User: What surface does this 89-residue minibinder cover on its target, DNA-directed RNA polymerase subunit F from a Candidatus Bathyarchaeota archaeon?

Target sequence: MVFREVENSGILEEVPLTLWELIDLLEKRRKGKHWESTDQRRTYEYATSIVKLSKEDSEQLLNILLNKFKIPRIVAVQLVNVLPVTVDELEPFLKQIEKIGGKLESEEREKFVRELLSVLREYWKKSKAVLEEKEEEEEST

Starting binder: VSDAERPPLDREALLRFLGELGESDGAAVERIFREDPDAEPIHIDFALRREPDGDRTREVIAVRLRLRTAAGDREVQAQIPLGDPDDDR

Here is the predicted structure of the unmutated complex.
């Protein structure tokens, strides 16, 4: 037995999650009315407080990013969770995409960015309904 | 138009969340801000991680915060145990 191999094999699988995938996972692990731990409850509450999209829109956007744009999952879930809508906001994610999949030439990169921002902005507009619903709930409470 | 209305990541809520996950993770974040008061949170990531636990598996939520500092990007991690999905005590 080699310690480096045990350390490397200490992780069988790691799957990046959208906020809705995280929320659903935590709800599935909730047994009845109780959380198994305070940390699970806090994570659920934090995730629901910051999620911007409905579950349906989150799933649709993730599929578009994975299938149309061929964006690696680790970056695609970040895009769904953050929902950047400007070139400056998108730049860190573009660097990750190019690091994994190779640099894009200038014209190809500009077209990719333009099309990607168009989709992200479309879903940002959809997120306004979710934000309005959260504001109404808070005012009622 | 609504680009100008996008709020930044709520630092207070984030720090409260991370501080409650454990002293070691809270201390790491506090130390980063002490060393660089202008450090900025970039993104928080969540992942389902499965690890061996004898002849069973253990699931955790891996939480990763990335910060931009003057010295470069930094990462702080925490784990939230989920237990064994099939465990029956």
């Amino acid at each position: 037995m080699v310690f480096r191999e045990v350390e490397n094999s200490g992780i069988l699988e790691e799957v990046p999650l959208t906020l809705w995938e995280l929320i659903d996972l935590l709800e599935k692990r909730r047994k009845g009315k109780h959380w198994e731990s305070t940390d699970q409850r806090r994570t659920y509450e934090y995730a629901t407080s910051i999620v911007k999209l409905s579950k349906e829109d989150s799933e649709q956007l993730l599929n578009i990013l994975l299938n149309k744009f061929k964006i690696p999952r680790i970056v695609a879930v970040q895009l769904v969770n953050v929902l950047p809508v400007t070139v400056d906001e998108l730049e860190p994610f573009l660097k990750q995409i190019e690091k994994i999949g190779g640099k894009l030439e200038s014209e190809e990169r500009e077209k990719f960015v333009r099309e990607l921002l168009s989709v992200l902005r479309e879903y940002w507009k959809k997120s306004k309904a979710v934000l309005e619903e959260k504001e109404e709930e808070e005012e009622s409470t | 138009v609504s680009d100008a209305e996008r709020p930044p990541l709520d630092r207070e809520a984030l720090l409260r969340f991370l501080g409650e996950l454990g002293e070691s993770d809270g201390a790491a974040v506090e130390r980063i801000f002490r060393e660089d008061p202008d450090a900025e949170p970039i993104h928080i990531d969540f992942a389902l991680r499965r690890e061996p636990d004898g002849d069973r598996t253990r699931e955790v939520i891996a939480v990763r915060l990335r910060l931009r500092t003057a010295a470069g990007d930094r990462e702080v991690q925490a784990q939230i145990p989920l237990g064994d999905p099939d465990d029956d005590r």

Expert: It covers an exposed strand edge, target Leu12 to Pro16, and the neighboring helices bearing Leu19, Leu22, Leu25 and Tyr46. The binder's first strand pairs with that edge, its first helix lies against target Arg42 and Tyr46, and its N-terminal loop reaches target Glu89 and Trp124. All structures and binding outcomes here are computer predictions, not measurements.

User: Taking the starting binder as the working design, what does Pro52Phe do?

Expert: Predicted binding is essentially unchanged. The proline rests against target Gly10 and Leu12. Phenylalanine keeps the Leu12 contact and, having the backbone NH that proline lacks, hydrogen-bonds to the Gly10 backbone. Binder Leu82 loses touch with target Leu25, perhaps offsetting that gain. The edit is not kept.

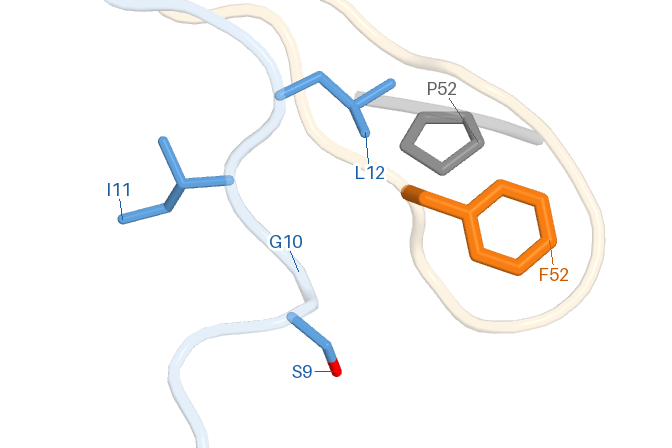
Pro52Phe near target Gly10 and Leu12, with the old side chain gray, the new one orange and target residues blue. In every panel, a dashed line is a polar contact in that particular model; the description keeps to bonds found in a majority of the models.

User: What about Asp3Asn?

Expert: This mutant scores level with the working design. The loop aspartate has no lasting contact with the target, and asparagine only grazes target Lys128, so the charge seems to matter little. Asp3 stays.

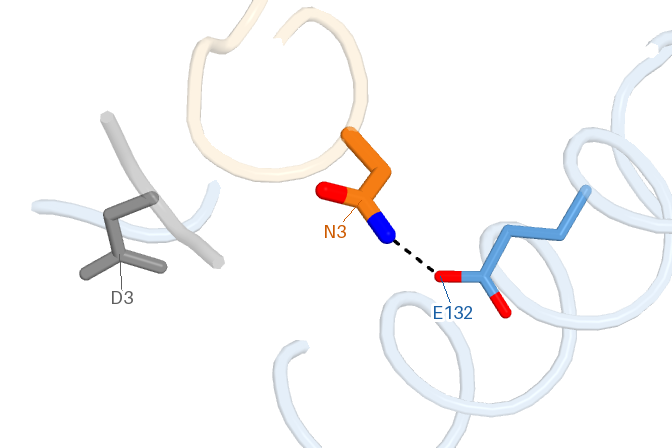
Asp3Asn with target Glu132, the old binder overlaid on the new pose.

User: And Phe46Leu?

Expert: It is predicted to bind worse and is dropped. In the binder's first strand, Phe46 nestles among target Leu19, Leu22 and Tyr46. Leucine keeps the backbone bond to target Leu17 and touches the nearby leucines, but misses Tyr46. The binder shifts, and its Arg6 loses its hydrogen bonds and salt bridge. The smaller side chain probably underfills this hydrophobic patch.

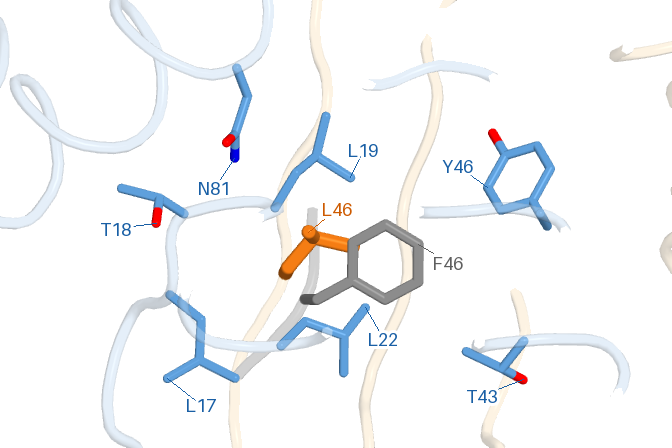
Phe46Leu among target Leu17, Leu19, Leu22 and Tyr46.

User: How do Asp3Leu, Glu59Gln and Gly83Ser fare together?

Expert: Predicted binding is improved, and this mutant becomes the working design. Binder Ser83 keeps glycine's backbone bond to target Arg29 and adds hydrogen bonds to target Glu36. Binder Gln59 gives up a salt bridge and only brushes Arg29, while Leu3 makes no stable contact. The binder also resettles, its Ala13 meeting target Tyr46. The serine's new bonds are a plausible cause, but no edit can be credited alone.

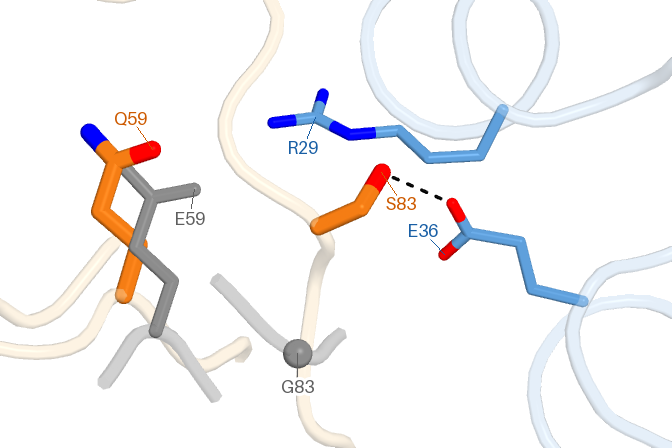
Gly83Ser and Glu59Gln beside target Arg29 and Glu36.

User: What happens with Ala47Gly?

Expert: Predicted binding stays about the same. The alanine, in the pairing strand, leans on target Glu14, whereas glycine just skims Glu14 through Leu17. Elsewhere, binder Leu3 gains contacts and binder Arg50 loses its salt bridge to target Glu13. The methyl group seems dispensable, though the working design retains it.

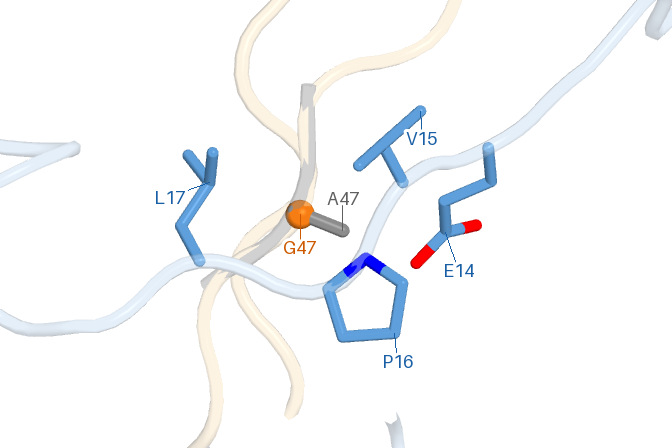
Ala47Gly opposite target Glu14 through Leu17.

User: What about Asp10Tyr, Glu75Gln and Leu82Phe?

Expert: The mutant scores below the working design and is set aside. Binder Tyr10 sits more firmly on target Ile50 than aspartate does, and position 75 remains peripheral. Binder Phe82 adds target Leu25 and Leu26 to leucine's Arg29 contact, but neighboring Ser83 loses its backbone bond to target Glu36. The larger ring may disturb that loop, although the three edits cannot be separated.

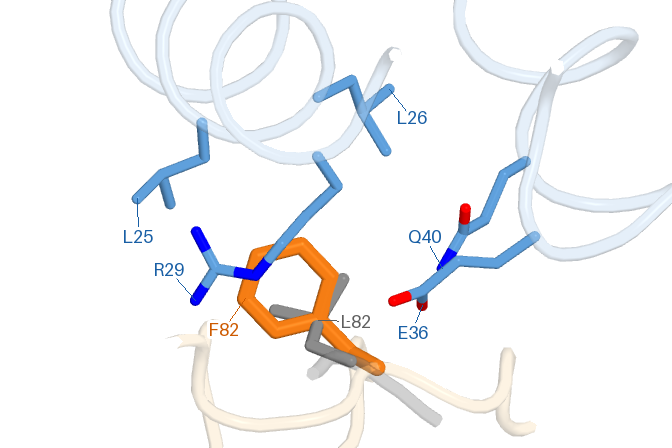
Leu82Phe near target Leu25, Leu26, Arg29 and Glu36.

User: And Phe46Trp with Glu51Arg and Glu75Ile?

Expert: Predicted binding is about unchanged, so none is adopted. Binder Trp46 preserves phenylalanine's contacts, including target Tyr46, and also lies against target Leu17. Binder Arg51 loses glutamate's faint contacts, while Ile75 gains a backbone bond to target Val6 and touches target Ser9. A larger aromatic at 46 appears tolerated, at least in this combination.

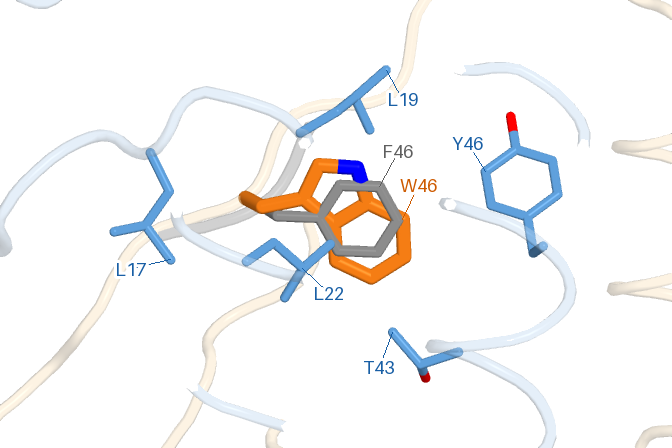
Phe46Trp among target Leu17, Leu19, Leu22, Thr43 and Tyr46.

User: What does Gln77Arg do?

Expert: It is predicted to bind better and is carried into the working design. In the binder's third strand, Gln77 hydrogen-bonds to the backbone of target Arg4 and to target Asn8, yet arginine holds no persistent contact. The binder repositions: its Arg6 settles against target Leu83 and Trp124, and its Leu21 against target Asp39, while other contacts lapse. The gain may be indirect, since the arginine's own contacts don't explain it.

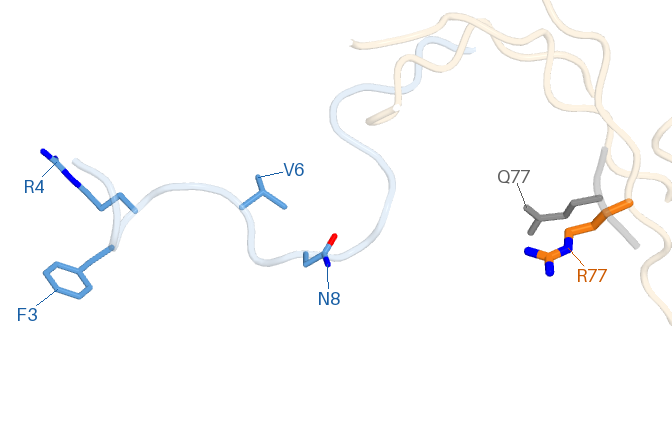
Gln77Arg near target Phe3, Arg4, Val6 and Asn8.

User: How about Glu5Asp, Pro8Gly and Phe33Trp?

Expert: These leave predicted binding much as it is, and are not kept. Binder Asp5 loses glutamate's glancing contact with target Trp124, Gly8 gains a backbone hydrogen bond to target Tyr46, and position 33 stays off the interface. Small gains and losses may cancel.

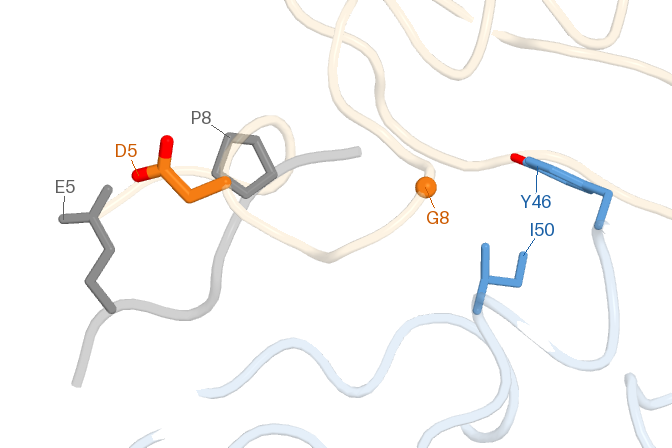
Pro8Gly and Glu5Asp with target Tyr46 and Ile50, the old binder overlaid on the new pose.

User: What comes of Phe46Glu, Leu48Gln and Glu51Asp?

Expert: Predicted binding is sharply reduced, and the mutant is discarded. Binder Glu46 still touches target Leu22 but loses Leu19 and Tyr46. Binder Gln48 remains against target Leu17 and Leu25, now placing a polar amide there, and Asp51 hardly reaches the target. Positions 46 and 48 keep their backbone bonds, so the likely cost is burying charged and polar groups among leucines, though each edit's share is unknown.

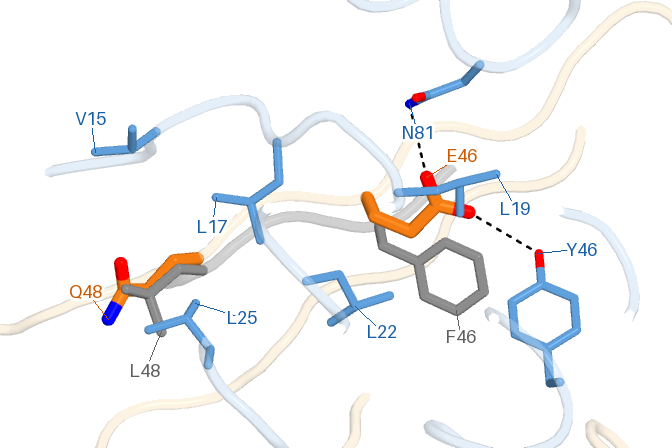
Phe46Glu and Leu48Gln against target Leu17, Leu19, Leu22, Leu25 and Tyr46.

User: And Leu14Met, Phe17Val and Leu48Met?

Expert: This mutant scores far below the working design and is also dropped. In the binder's first helix, Phe17 spans target Arg42, Thr43 and Tyr46, while valine reaches only Tyr46. Both methionines reproduce the leucines' contacts, and binder Arg6 loses its bonds to the target backbone. Losing the ring's broad coverage is a reasonable suspect, but flexible Met48 could also fit less snugly.

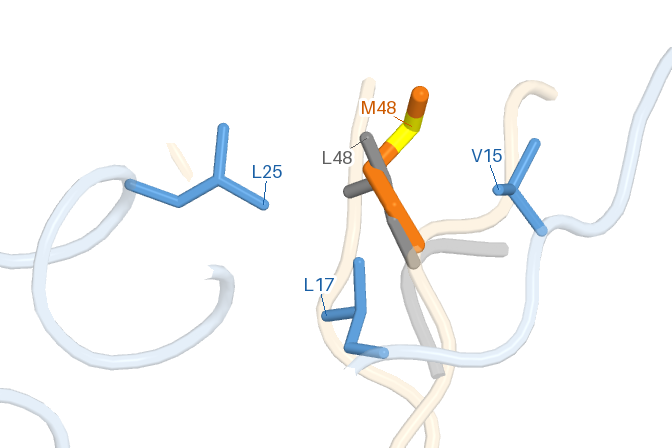
Leu48Met beside target Val15, Leu17 and Leu25.

User: What about Asp55Arg?

Expert: Predicted binding hardly moves. Neither side chain engages the target from this binder loop, which probably explains why reversing the charge does so little. The working design stands.

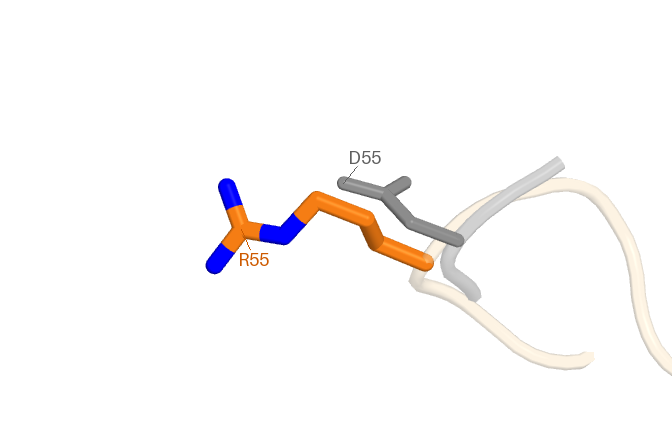
Asp55Arg, with no target residue close enough to draw.

User: How do Gly22Arg, Glu51Tyr and Ala78Ile do?

Expert: Together they are predicted to bind worse, so they are left out. Binder Arg22 keeps glycine's backbone bond to target Asp39, Tyr51 lies more closely against target Gly10 and Ile11, and position 78 stays clear of the target. However, binder Glu23 now approaches the like-charged Asp39, and binder Ile80 loses target Gln40. Repulsion may contribute, but the responsible edit is unclear.

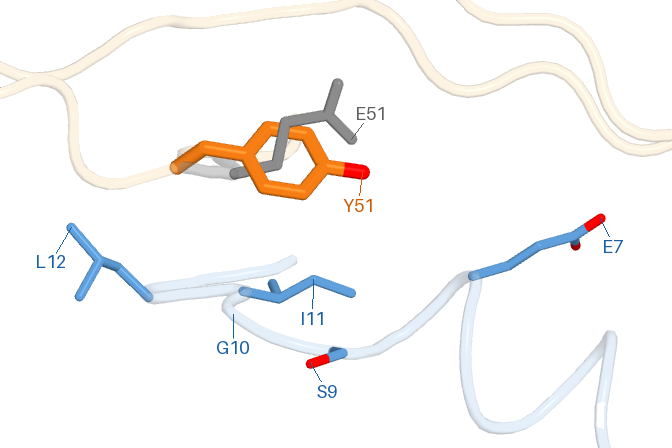
Glu51Tyr near target Gly10, Ile11 and Leu12.

User: What about Arg6Trp, Ile80Leu and Ser83Thr?

Expert: Predicted binding is reduced, and the edits are not retained. Binder Arg6, despite sitting near target Lys52, forms a salt bridge with target Glu89 and hydrogen-bonds to the backbone of target Val82 and Leu83. Tryptophan abandons these for target Pro92 and Phe93, and the binder moves. Binder Leu80 and Thr83 keep their predecessors' contacts, which suggests, without isolating it, that the arginine is the main loss.

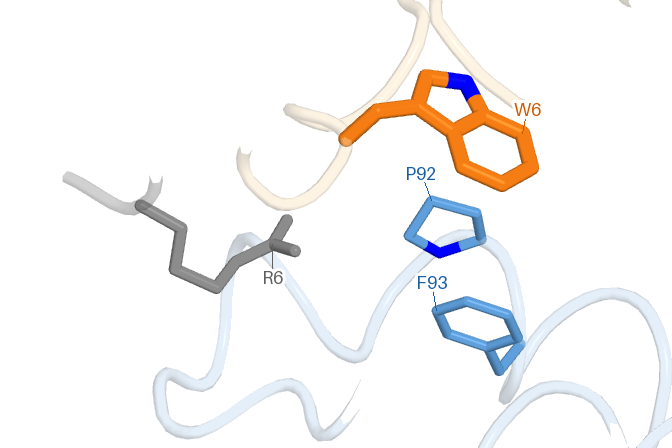
Arg6Trp beside target Pro92 and Phe93, the old binder overlaid on the new pose.

User: And Arg6Ile alone?

Expert: It scores below the working design, so Arg6 stays. Isoleucine can supply neither the charge nor the side-chain hydrogen bonds, and finds no lasting contact. The binder shifts, its Leu21 and Gly22 leaving target Asp39. This single edit supports reading the arginine as an anchor.

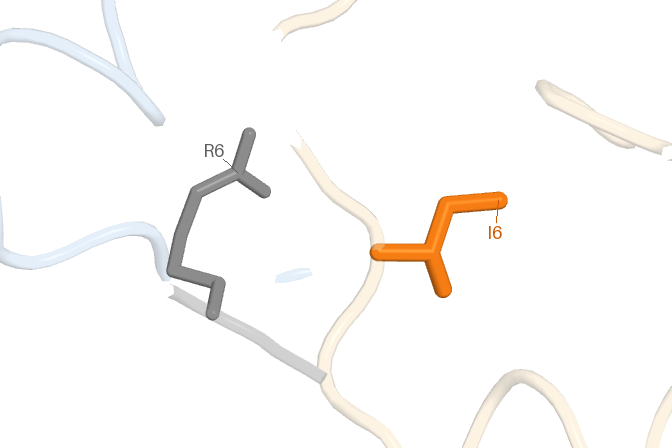
Arg6Ile, the old binder overlaid on the new pose, with no target residue near enough to draw.

User: What do Glu20Tyr, Leu48Gln and Arg49Val do?

Expert: The mutant is predicted to bind worse and is not adopted. Binder Glu20 forms a salt bridge and a hydrogen bond with target Arg42, and tyrosine loses both. Binder Gln48 again sets an amide against target Leu17 and Leu25, while Val49 keeps arginine's contacts with target Ile11 and Glu14. The binder's placement changes too. The lost charge pair, the buried amide or both could be responsible.

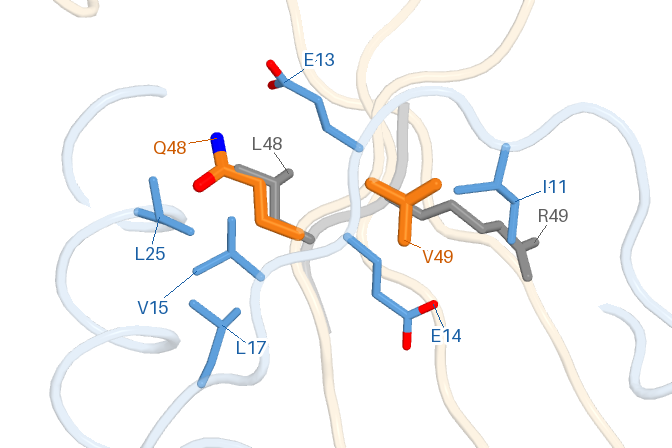
Leu48Gln and Arg49Val along target Ile11, Glu14, Val15, Leu17 and Leu25.

User: Which design comes out best overall?

Expert: The one carrying Asp3Leu, Glu59Gln, Gln77Arg and Gly83Ser. It is predicted to bind far better than the start, and its modelled interface is confident.

Final binder: VSLAERPPLDREALLRFLGELGESDGAAVERIFREDPDAEPIHIDFALRREPDGDRTRQVIAVRLRLRTAAGDREVRAQIPLSDPDDDR

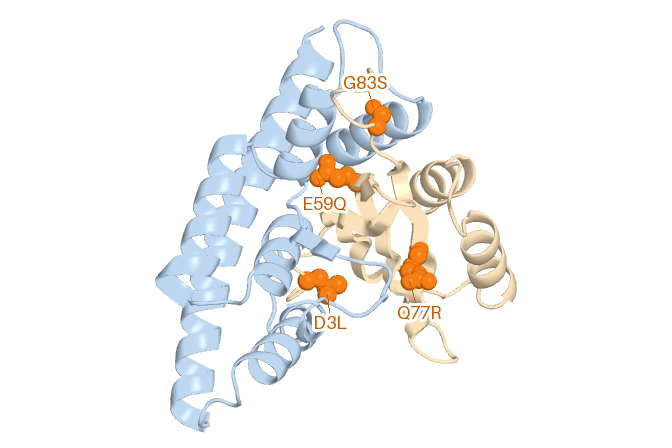
The final complex, with the target pale blue, the binder pale orange and side chains that differ from the start as orange spheres.

User: So what does this target want from a binder?

Expert: The predictions favor a strand paired with the target's edge through binder positions 46, 48 and 50, with a large aromatic at 46 reaching target Leu19, Leu22 and Tyr46. They also favor arginine at binder position 6, meeting target Glu89 and the nearby backbone. Single edits support both side-chain preferences.

Combined edits suggest, less firmly, keeping binder Leu48 against target Leu17 and Leu25, Phe17 across target Arg42, Thr43 and Tyr46, and Glu20 paired with Arg42. A small hydroxyl side chain at binder position 83 suits target Glu36, and arginine is favored over glutamine at 77 for unclear reasons.

The models disfavor shrinking the aromatics, putting polar groups into the leucine patch and swapping Arg6 for a hydrophobic residue. Added bulk or extra contacts at the rim do not by themselves promise better predicted binding.